# A nanobody against methylamine utilization protein

The nanobody covers a mixed surface on methylamine utilization protein: strands bearing aromatic and acidic side chains, neighboring loops, and a helix and loop near the chain's end.

Target sequence: MNKRHLVTGLLVLGLGSAQAAPVAVQVVDSQGAPLADAVVMLSAPGLVPERRPAAIDQQNRRFVPHVLAVATGTAVSFPNTDDIRHQVYSFSSPKRFELPLYHGLPSTPVVFDQPGVVVVGCNIHDWMVGYVYVTTAGRSAVTDSQGQARLEAPDGHYQLALWHPDLSDKQEVAQPALDVAGKPVTLKLQLAVQQKPQSAEPASSAFEDAFHKATHDEAHP

Starting nanobody: QVQLQESGGGLVQAGGSLRLSCAASGSSSSITIAGWYRQAPGKQRELVAAINSNGLTLYANSVKGRFTISRDNAANTVYLQMNSLKPEDTAVYYCNVDAKTSLSDYEDYWGQGTQVTVSS

This is the structural model for those sequences.
């Protein structure tokens, strides 16, 4: 006879402008084809980032996912569910690190506390390249093979930006601002990416090419 | 605490060679990733070359084929062999090492820099 009054109070408090609305984004390239691996970011003053544990797995001699977007301060695990041992490393200035040759799960996740692009590789398989995109945006998601990403956003006015490892100028691309007002939002965005490497050096490794395409080689003291 | 001693900079004519050295001393921390960075006047500091604990290397496109990074783990020393030097290689060169303090914790150390000047 006593617990019924608490349920009524909770329903009144939580359902209005505090709830997140779905934001569905499709990204296409300049040819109109679905663009995978695009990072979609929503930013607003006072929007608190969601920091949840994240993982990049190693399967079939590939990083899965190929692009992982995380908020600053996120701990990322690097499980290896492949049938061979791998060695993970990065030379990128936001996080230089290496994980010695292993199988399974390393004992401690890697914390990414500086924003920017972290290109990860495998010492044994030079074609294995992955990306940890460390963002200050309050919400982020990465497009799938169909060019689709989904976010949840509270009501508000948002700056919207895109990033992709194949951008020619290596910088986030601003989009028109987005208003979220309690109803689902659907967007279709276009992002021009470089389809071919412009390097004249065929002996470059896949990791080295990915590093130079995606980073500015900056170092901070 | 790790201390870095850089050497090998100086003045050289275009087409010449220099070898930079960076010796790490101090605590018994293991060096995992090491590299050389450079900064020319009015420019941002940029990566020149990096090497990991297994000898995997990365080079800036502007130096690939001319510069070679290497390491001697027994001496705890990182080298940069710079051949076919050009005036655009003129910069202060900084050694950087990451020393492992735990399985997932690394400390970042920088040298004070050494001037390389390439005259035409």
């Amino acid at each position: 006879m006593n617990k019924r009054h608490l349920v009524t109070g909770l329903l009144v408090l939580g359902l209005g402008s505090a709830q997140a609305a779905p934001v569905a984004v499709q990204v296409v390239d300049s040819q109109g084809a679905p663009l995978a691996d695009a990072v979609v970011m929503l930013s607003a003053p006072g929007l608190v980032p969601e920091r949840r544990p994240a993982a990049i797995d190693q399967q079939n001699r590939r990083f899965v996912p190929h692009v992982l977007a995380v908020a600053t301060g996120t701990a990322v695990s690097f499980p290896n569910t492949d049938d061979i041992r791998h060695q993970v490393y990065s030379f990128s200035s936001p996080k230089r690190f290496e994980l010695p040759l292993y199988h399974g799960l390393p004992s401690t996740p890697v914390v990414f506390d500086q924003p920017g692009v972290v290109v990860v590789g495998c010492n044994i398989h030079d074609w294995m390249v992955g990306y940890v995109y460390v963002t200050t945006a309050g919400r982020s998601a990465v497009t799938d093979s169909q060019g689709q990403a989904r976010l949840e956003a509270p009501d508000g006015h948002y700056q919207l930006a895109l990033w992709h490892p194949d951008l020619s100028d290596k910088q986030e691309v601003a989009q028109p601002a987005l208003d979220v007002a309690g109803k689902p939002v659907t967007l279709k965005l276009q992002l021009a990416v470089q389809q071919k490497p412009q390097s004249a050096e065929p002996a470059s490794s896949a990791f080295e090419d990915a590093f130079h395409k995606a980073t500015h080689d900056e170092a901070h003291p | 605490q790790v201390q870095l001693q850089e050497s090998g900079g100086g003045l050289v004519q275009a087409g010449g060679s220099l070898r930079l050295s960076c010796a790490a001393s101090g605590s018994s921390s293991s060096i995992t990733i090491a590299g050389w960075y450079r900064q020319a006047p009015g420019k941002q500091r940029e990566l020149v070359a990096a090497i990991n604990s297994n000898g995997l290397t990365l080079y800036a496109n502007s130096v690939k084929g001319r510069f070679t990074i290497s390491r001697d783990n027994a001496a705890n020393t990182v080298y940069l062999q710079m051949n076919s030097l050009k005036p655009e290689d003129t910069a202060v060169y900084y050694c950087n090492v990451d020393a492992k303090t735990s399985l997932s914790d690394y400390e970042d150390y920088w040298g004070q820099g050494t001037q390389v000047t390439v005259s035409s």

The structures here are modeled, so read every effect on binding as a prediction, not a measurement. Numbering runs sequentially along each chain and follows no antibody scheme.

At the start, the binder's CDR2 lies against target Tyr89 and Phe91 and reaches helical Glu208 and Phe211. CDR1 and CDR3 meet target Arg96, Phe97 and Glu98, while the framework covers target Ala219. Each variant is compared with the parent sequence, meaning the best design so far.

## CDR2 and the aromatic patch

Q: Is the N52T variant a stronger binder?

A: No, it is predicted to bind about as well. Binder Asn52 rests against target Phe91. Threonine keeps that contact and also touches target Glu98, while binder Leu103 gains a backbone hydrogen bond to target Thr108. These additions bring no clear benefit, and the parent sequence stays.

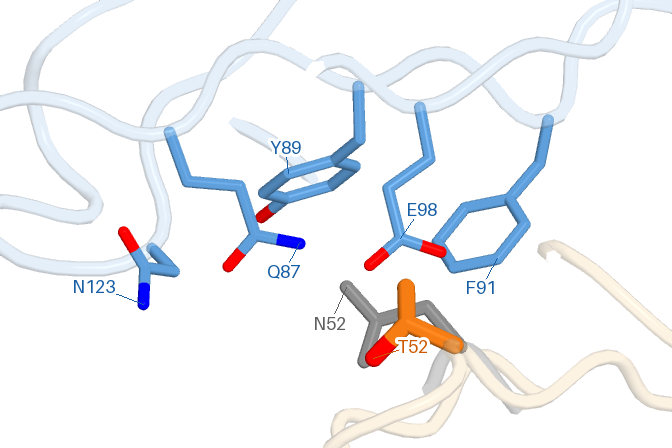
N52T, with the old side chain in gray, the new one in orange, and target residues including Tyr89, Phe91 and Glu98 in blue. Throughout, dashed lines are the polar contacts of just the one model drawn; the discussion ignores those that don't recur across predictions.

Q: If L56I were the only difference from the parent sequence, would binding remain the same?

A: No, it is predicted to increase. Binder Leu56 lies against target Tyr89 and Asn123, and isoleucine adds Phe91 to these. Branching closer to the backbone may fit this aromatic patch better, although binder Asn61 also gains contact with target His212. L56I is carried forward.

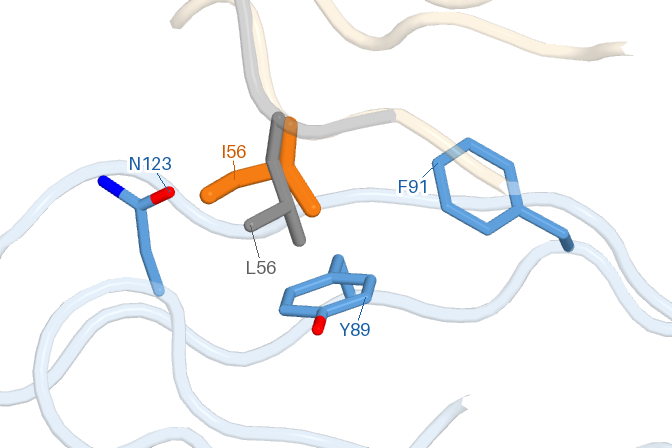
L56I beside target Tyr89, Phe91 and Asn123.

## Across the CDR loops

Q: How does L103Y affect this binder?

A: It probably matches the parent sequence in modeled binding. In CDR3, Leu103 only grazes target Thr108, and tyrosine finds no lasting partner. The larger ring seems to have little to work with here, and the change is set aside.

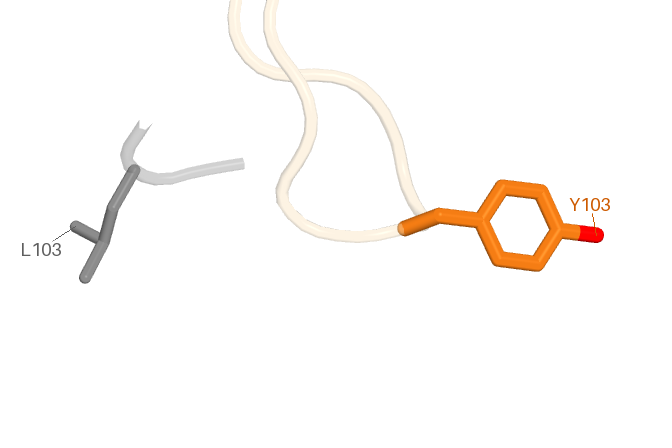
L103Y, with the old binder laid onto the new pose and no target residue near enough to draw.

Q: Does I33P make a stronger binder?

A: No, predicted binding is weaker. Ile33 in CDR1 nestles against target Phe91, Arg96 and Phe97. The proline variant cannot be placed reliably, so its contacts are unknown. Proline has less reach and constrains the backbone, and either property could spoil the fit. Ile33 stays.

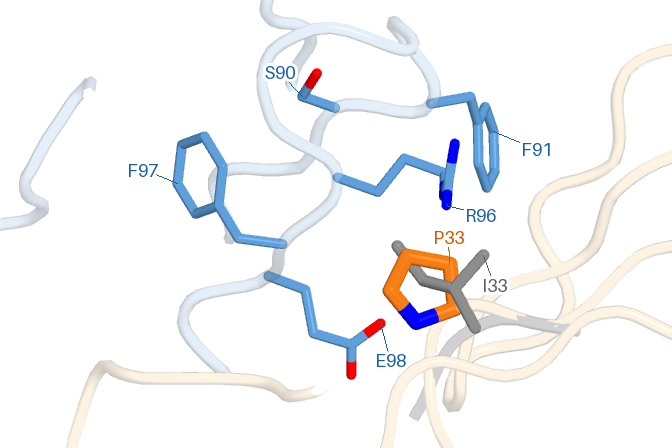
I33P near target Phe91, Arg96 and Phe97.

Q: With L58A as the only change, would binding hold steady?

A: No, it is expected to decrease. Leu58 in CDR2 bridges target Phe91 and the helical residues Glu208 and Phe211. The alanine variant yields no dependable binding arrangement, but a lone methyl group is plausibly too short to span that gap. Leu58 is retained.

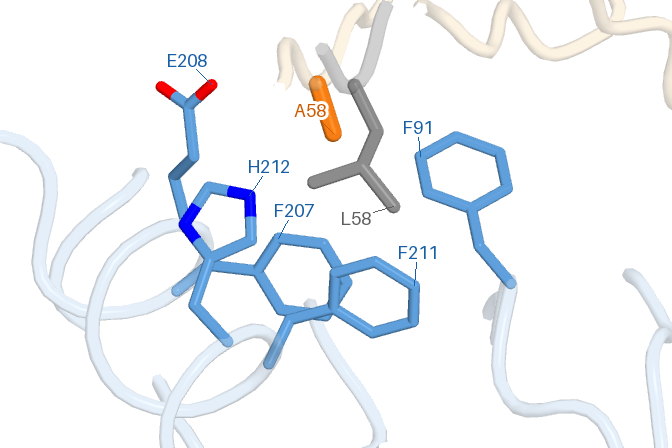
L58A with target Phe91, Glu208 and Phe211.

Q: How does D105S compare with the parent sequence?

A: Its computed binding is about equal. Neither aspartate nor serine at this CDR3 position keeps in contact with the target, which may be why removing the charge matters so little. The change is not kept.

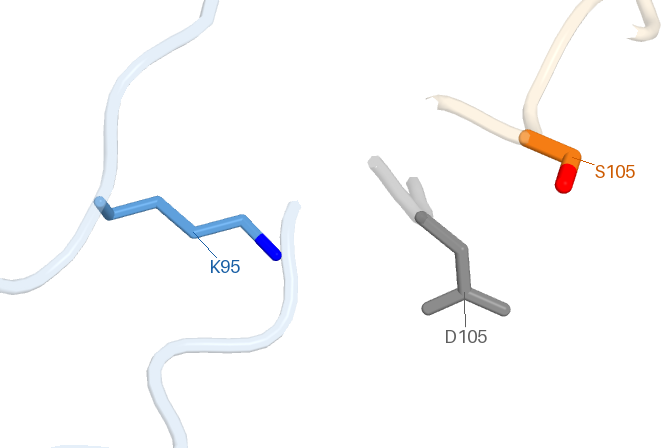
D105S near target Lys95.

Q: Is the Y106I variant a tighter binder?

A: No, it is modeled to bind about as well. In the parent sequence, Tyr106 of CDR3 merely brushes target Glu98, and isoleucine makes no persistent contact. The ring appears to contribute little in this setting, and the parent sequence stands.

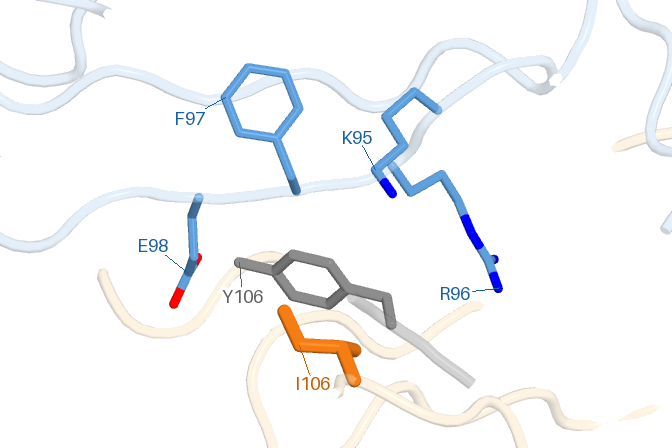
Y106I alongside target Lys95, Arg96, Phe97 and Glu98.

## CDR1 and CDR2 around target Phe91 and Glu98

Q: If N52T were the only difference from the parent sequence, which now carries Ile56, would binding remain the same?

A: No, the prediction is that it increases. Where binder Asn52 touches target Phe91, threonine now touches both Tyr89 and Phe91, though binder Ile33 loses contact with target Arg96. The same change is neutral beside Leu56, so Ile56 may help threonine's methyl group settle against the rings. A change's value can depend on its neighbors. N52T is carried forward.

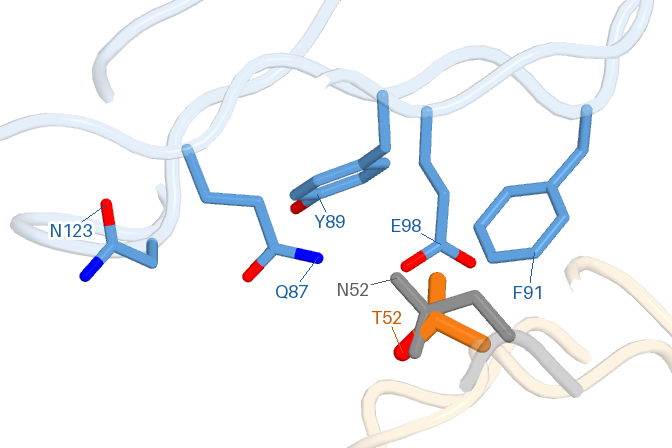
N52T with target Gln87, Tyr89, Phe91, Glu98 and Asn123.

Q: What does S53N do to this binder?

A: It probably underperforms the parent sequence, and by a wide predicted margin. Ser53 in CDR2 hydrogen-bonds to target Glu98 through both backbone and side chain. Asparagine keeps only the backbone bond, suggesting that the short hydroxyl is better placed for the carboxylate. Binder Thr32 also loses Glu98, and new contacts from binder Thr52 to target Glu98 and binder Tyr106 to target Phe97 do not compensate. Ser53 stays.

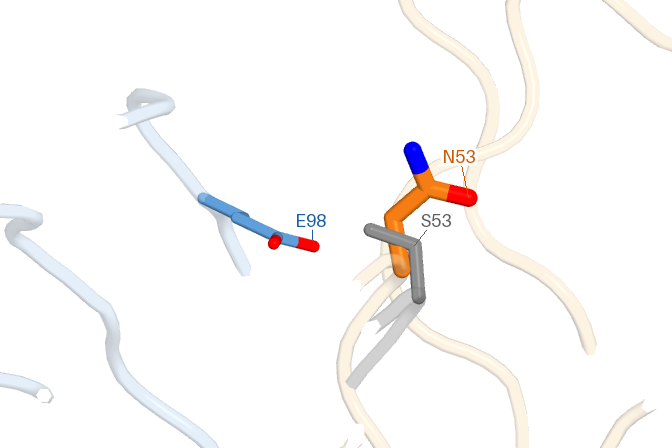
S53N beside target Glu98.

Q: Is the I33Y variant a stronger binder?

A: No, it is predicted to be far weaker. Binder Ile33 now sits against target Phe91 and Phe97. Tyrosine keeps Phe91 and both touches and hydrogen-bonds to target Arg96, but gives up Phe97. Target Glu98 trades binder Thr32 for Thr52, and binder Trp110 meets target His220. The bulky ring likely disturbs a close nonpolar fit that matters more than the added hydrogen bond. The change is dropped.

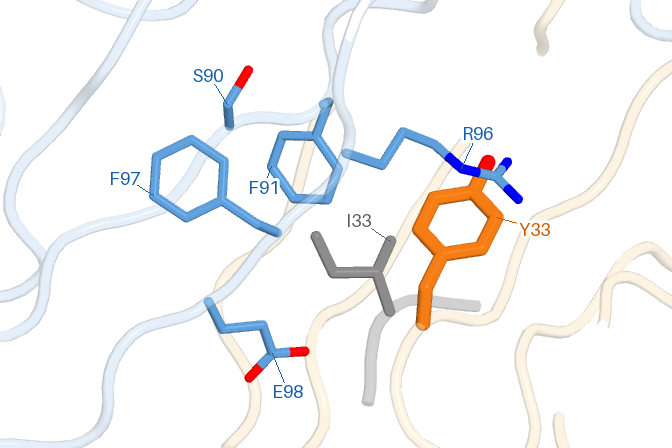
I33Y among target Phe91, Arg96 and Phe97.

Q: Would binding stay the same with I33S alone?

A: No, computed binding falls sharply. Binder Ile33 offers target Phe91 and Phe97 a hydrocarbon surface that small, polar serine presumably cannot replace, though this variant's placement is too uncertain to tell. Taken with proline and tyrosine, it suggests that the site needs both isoleucine's shape and its nonpolar character. Ile33 remains.

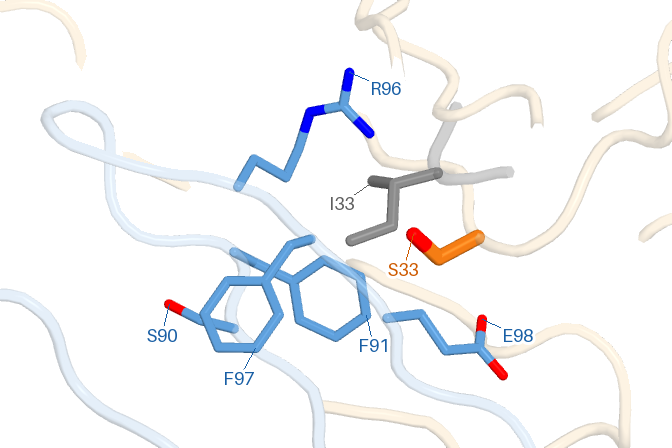
I33S with target Phe91, Arg96 and Phe97.

Q: How does T32N fare against the parent sequence?

A: It is expected to bind less well. Thr32 in CDR1 leans on target Glu98, and asparagine keeps that contact while adding a hydrogen bond to the Glu98 backbone. Binder Thr52 reaches Glu98 too. At target Glu208, however, binder Tyr59 loses its backbone hydrogen bond and binder Lys64 its packing. The local gain may shift the binder at the expense of its hold on the helix. Thr32 is kept.

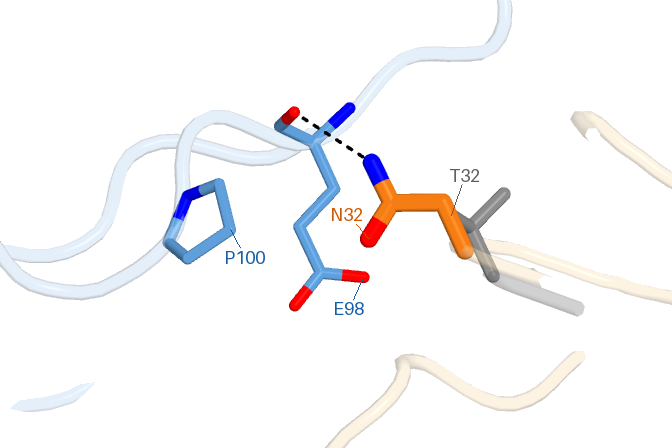
T32N near target Glu98 and Pro100.

## CDR2 and the target helix

Q: Does the L58S variant bind more strongly?

A: No, it is a weaker binder in the prediction. Serine keeps target Phe91 but loses the contacts that binder Leu58 makes with Glu208 and Phe211. Binder Tyr59 and Lys64 suffer the same losses as with T32N. Gains come away from the helix: binder Ile33 and Thr52 engage target Glu98, and binder Tyr37 meets target Arg96. As with alanine, a short side chain seems unable to bridge to the helix. Leu58 stays.

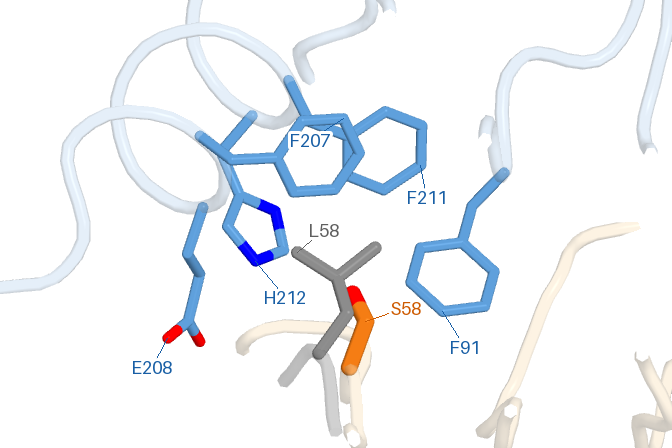
L58S with target Phe91, Glu208 and Phe211.

## CDR3 and target Arg96

Q: If D98N were the only difference from the parent sequence, would binding remain the same?

A: No, it is predicted to increase greatly. Binder Asp98 forms a salt bridge with target Arg96. Neutral asparagine instead lies against that arginine and hydrogen-bonds to its backbone, while binder Tyr106 gains contact with target Phe97. An amide can donate a hydrogen bond where a carboxylate cannot, and because binder Asp108 also pairs with Arg96, the lost charge may be dispensable. D98N is carried forward.

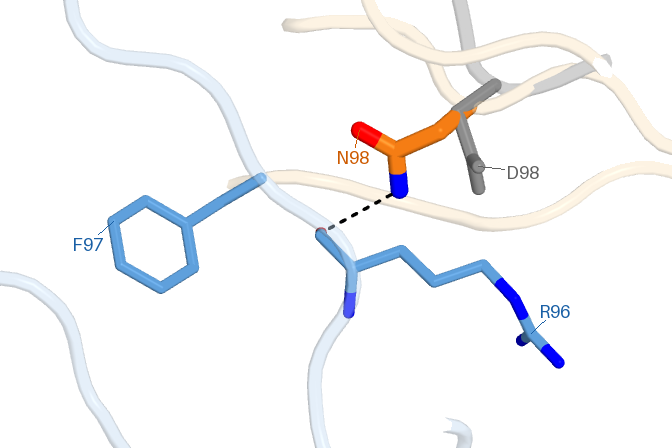
D98N beside target Arg96 and Phe97.

## The whole interface

The best design is N52T+L56I+D98N, with a confidently modeled interface and far better predicted binding than the start.

Final sequence: QVQLQESGGGLVQAGGSLRLSCAASGSSSSITIAGWYRQAPGKQRELVAAITSNGITLYANSVKGRFTISRDNAANTVYLQMNSLKPEDTAVYYCNVNAKTSLSDYEDYWGQGTQVTVSS

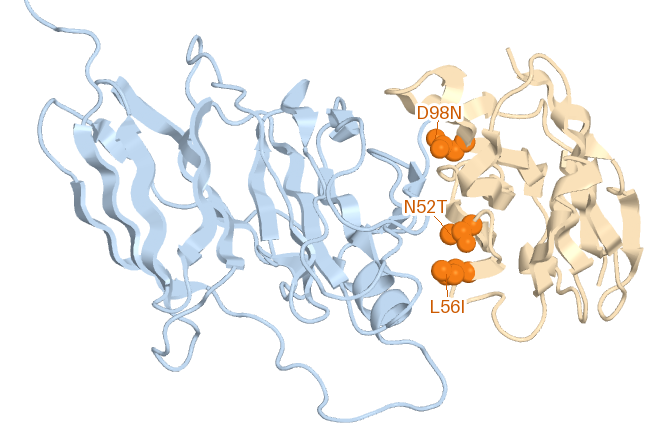
The final complex, with the target in pale blue, the binder in pale orange, and side chains that differ from the start as orange spheres.

The predictions favor compact, branched side chains on the target's aromatic patch: binder Thr52 and Ile56 together around Tyr89 and Phe91, and binder Ile33 against Phe91 and Phe97. Binder Leu58 supplies the nonpolar reach to the helix. Target Glu98 is best served by the small binder residues Ser53 and Thr32, and target Arg96 by a neutral amide at binder position 98, with Asp108 providing the salt bridge.

They argue against proline, serine or tyrosine at binder position 33, short side chains at 58, and asparagine at 32 or 53, while the changes tried at 103, 105 and 106 matter little. Avoid adding a hydrogen bond at the cost of aromatic packing or contact with the helix.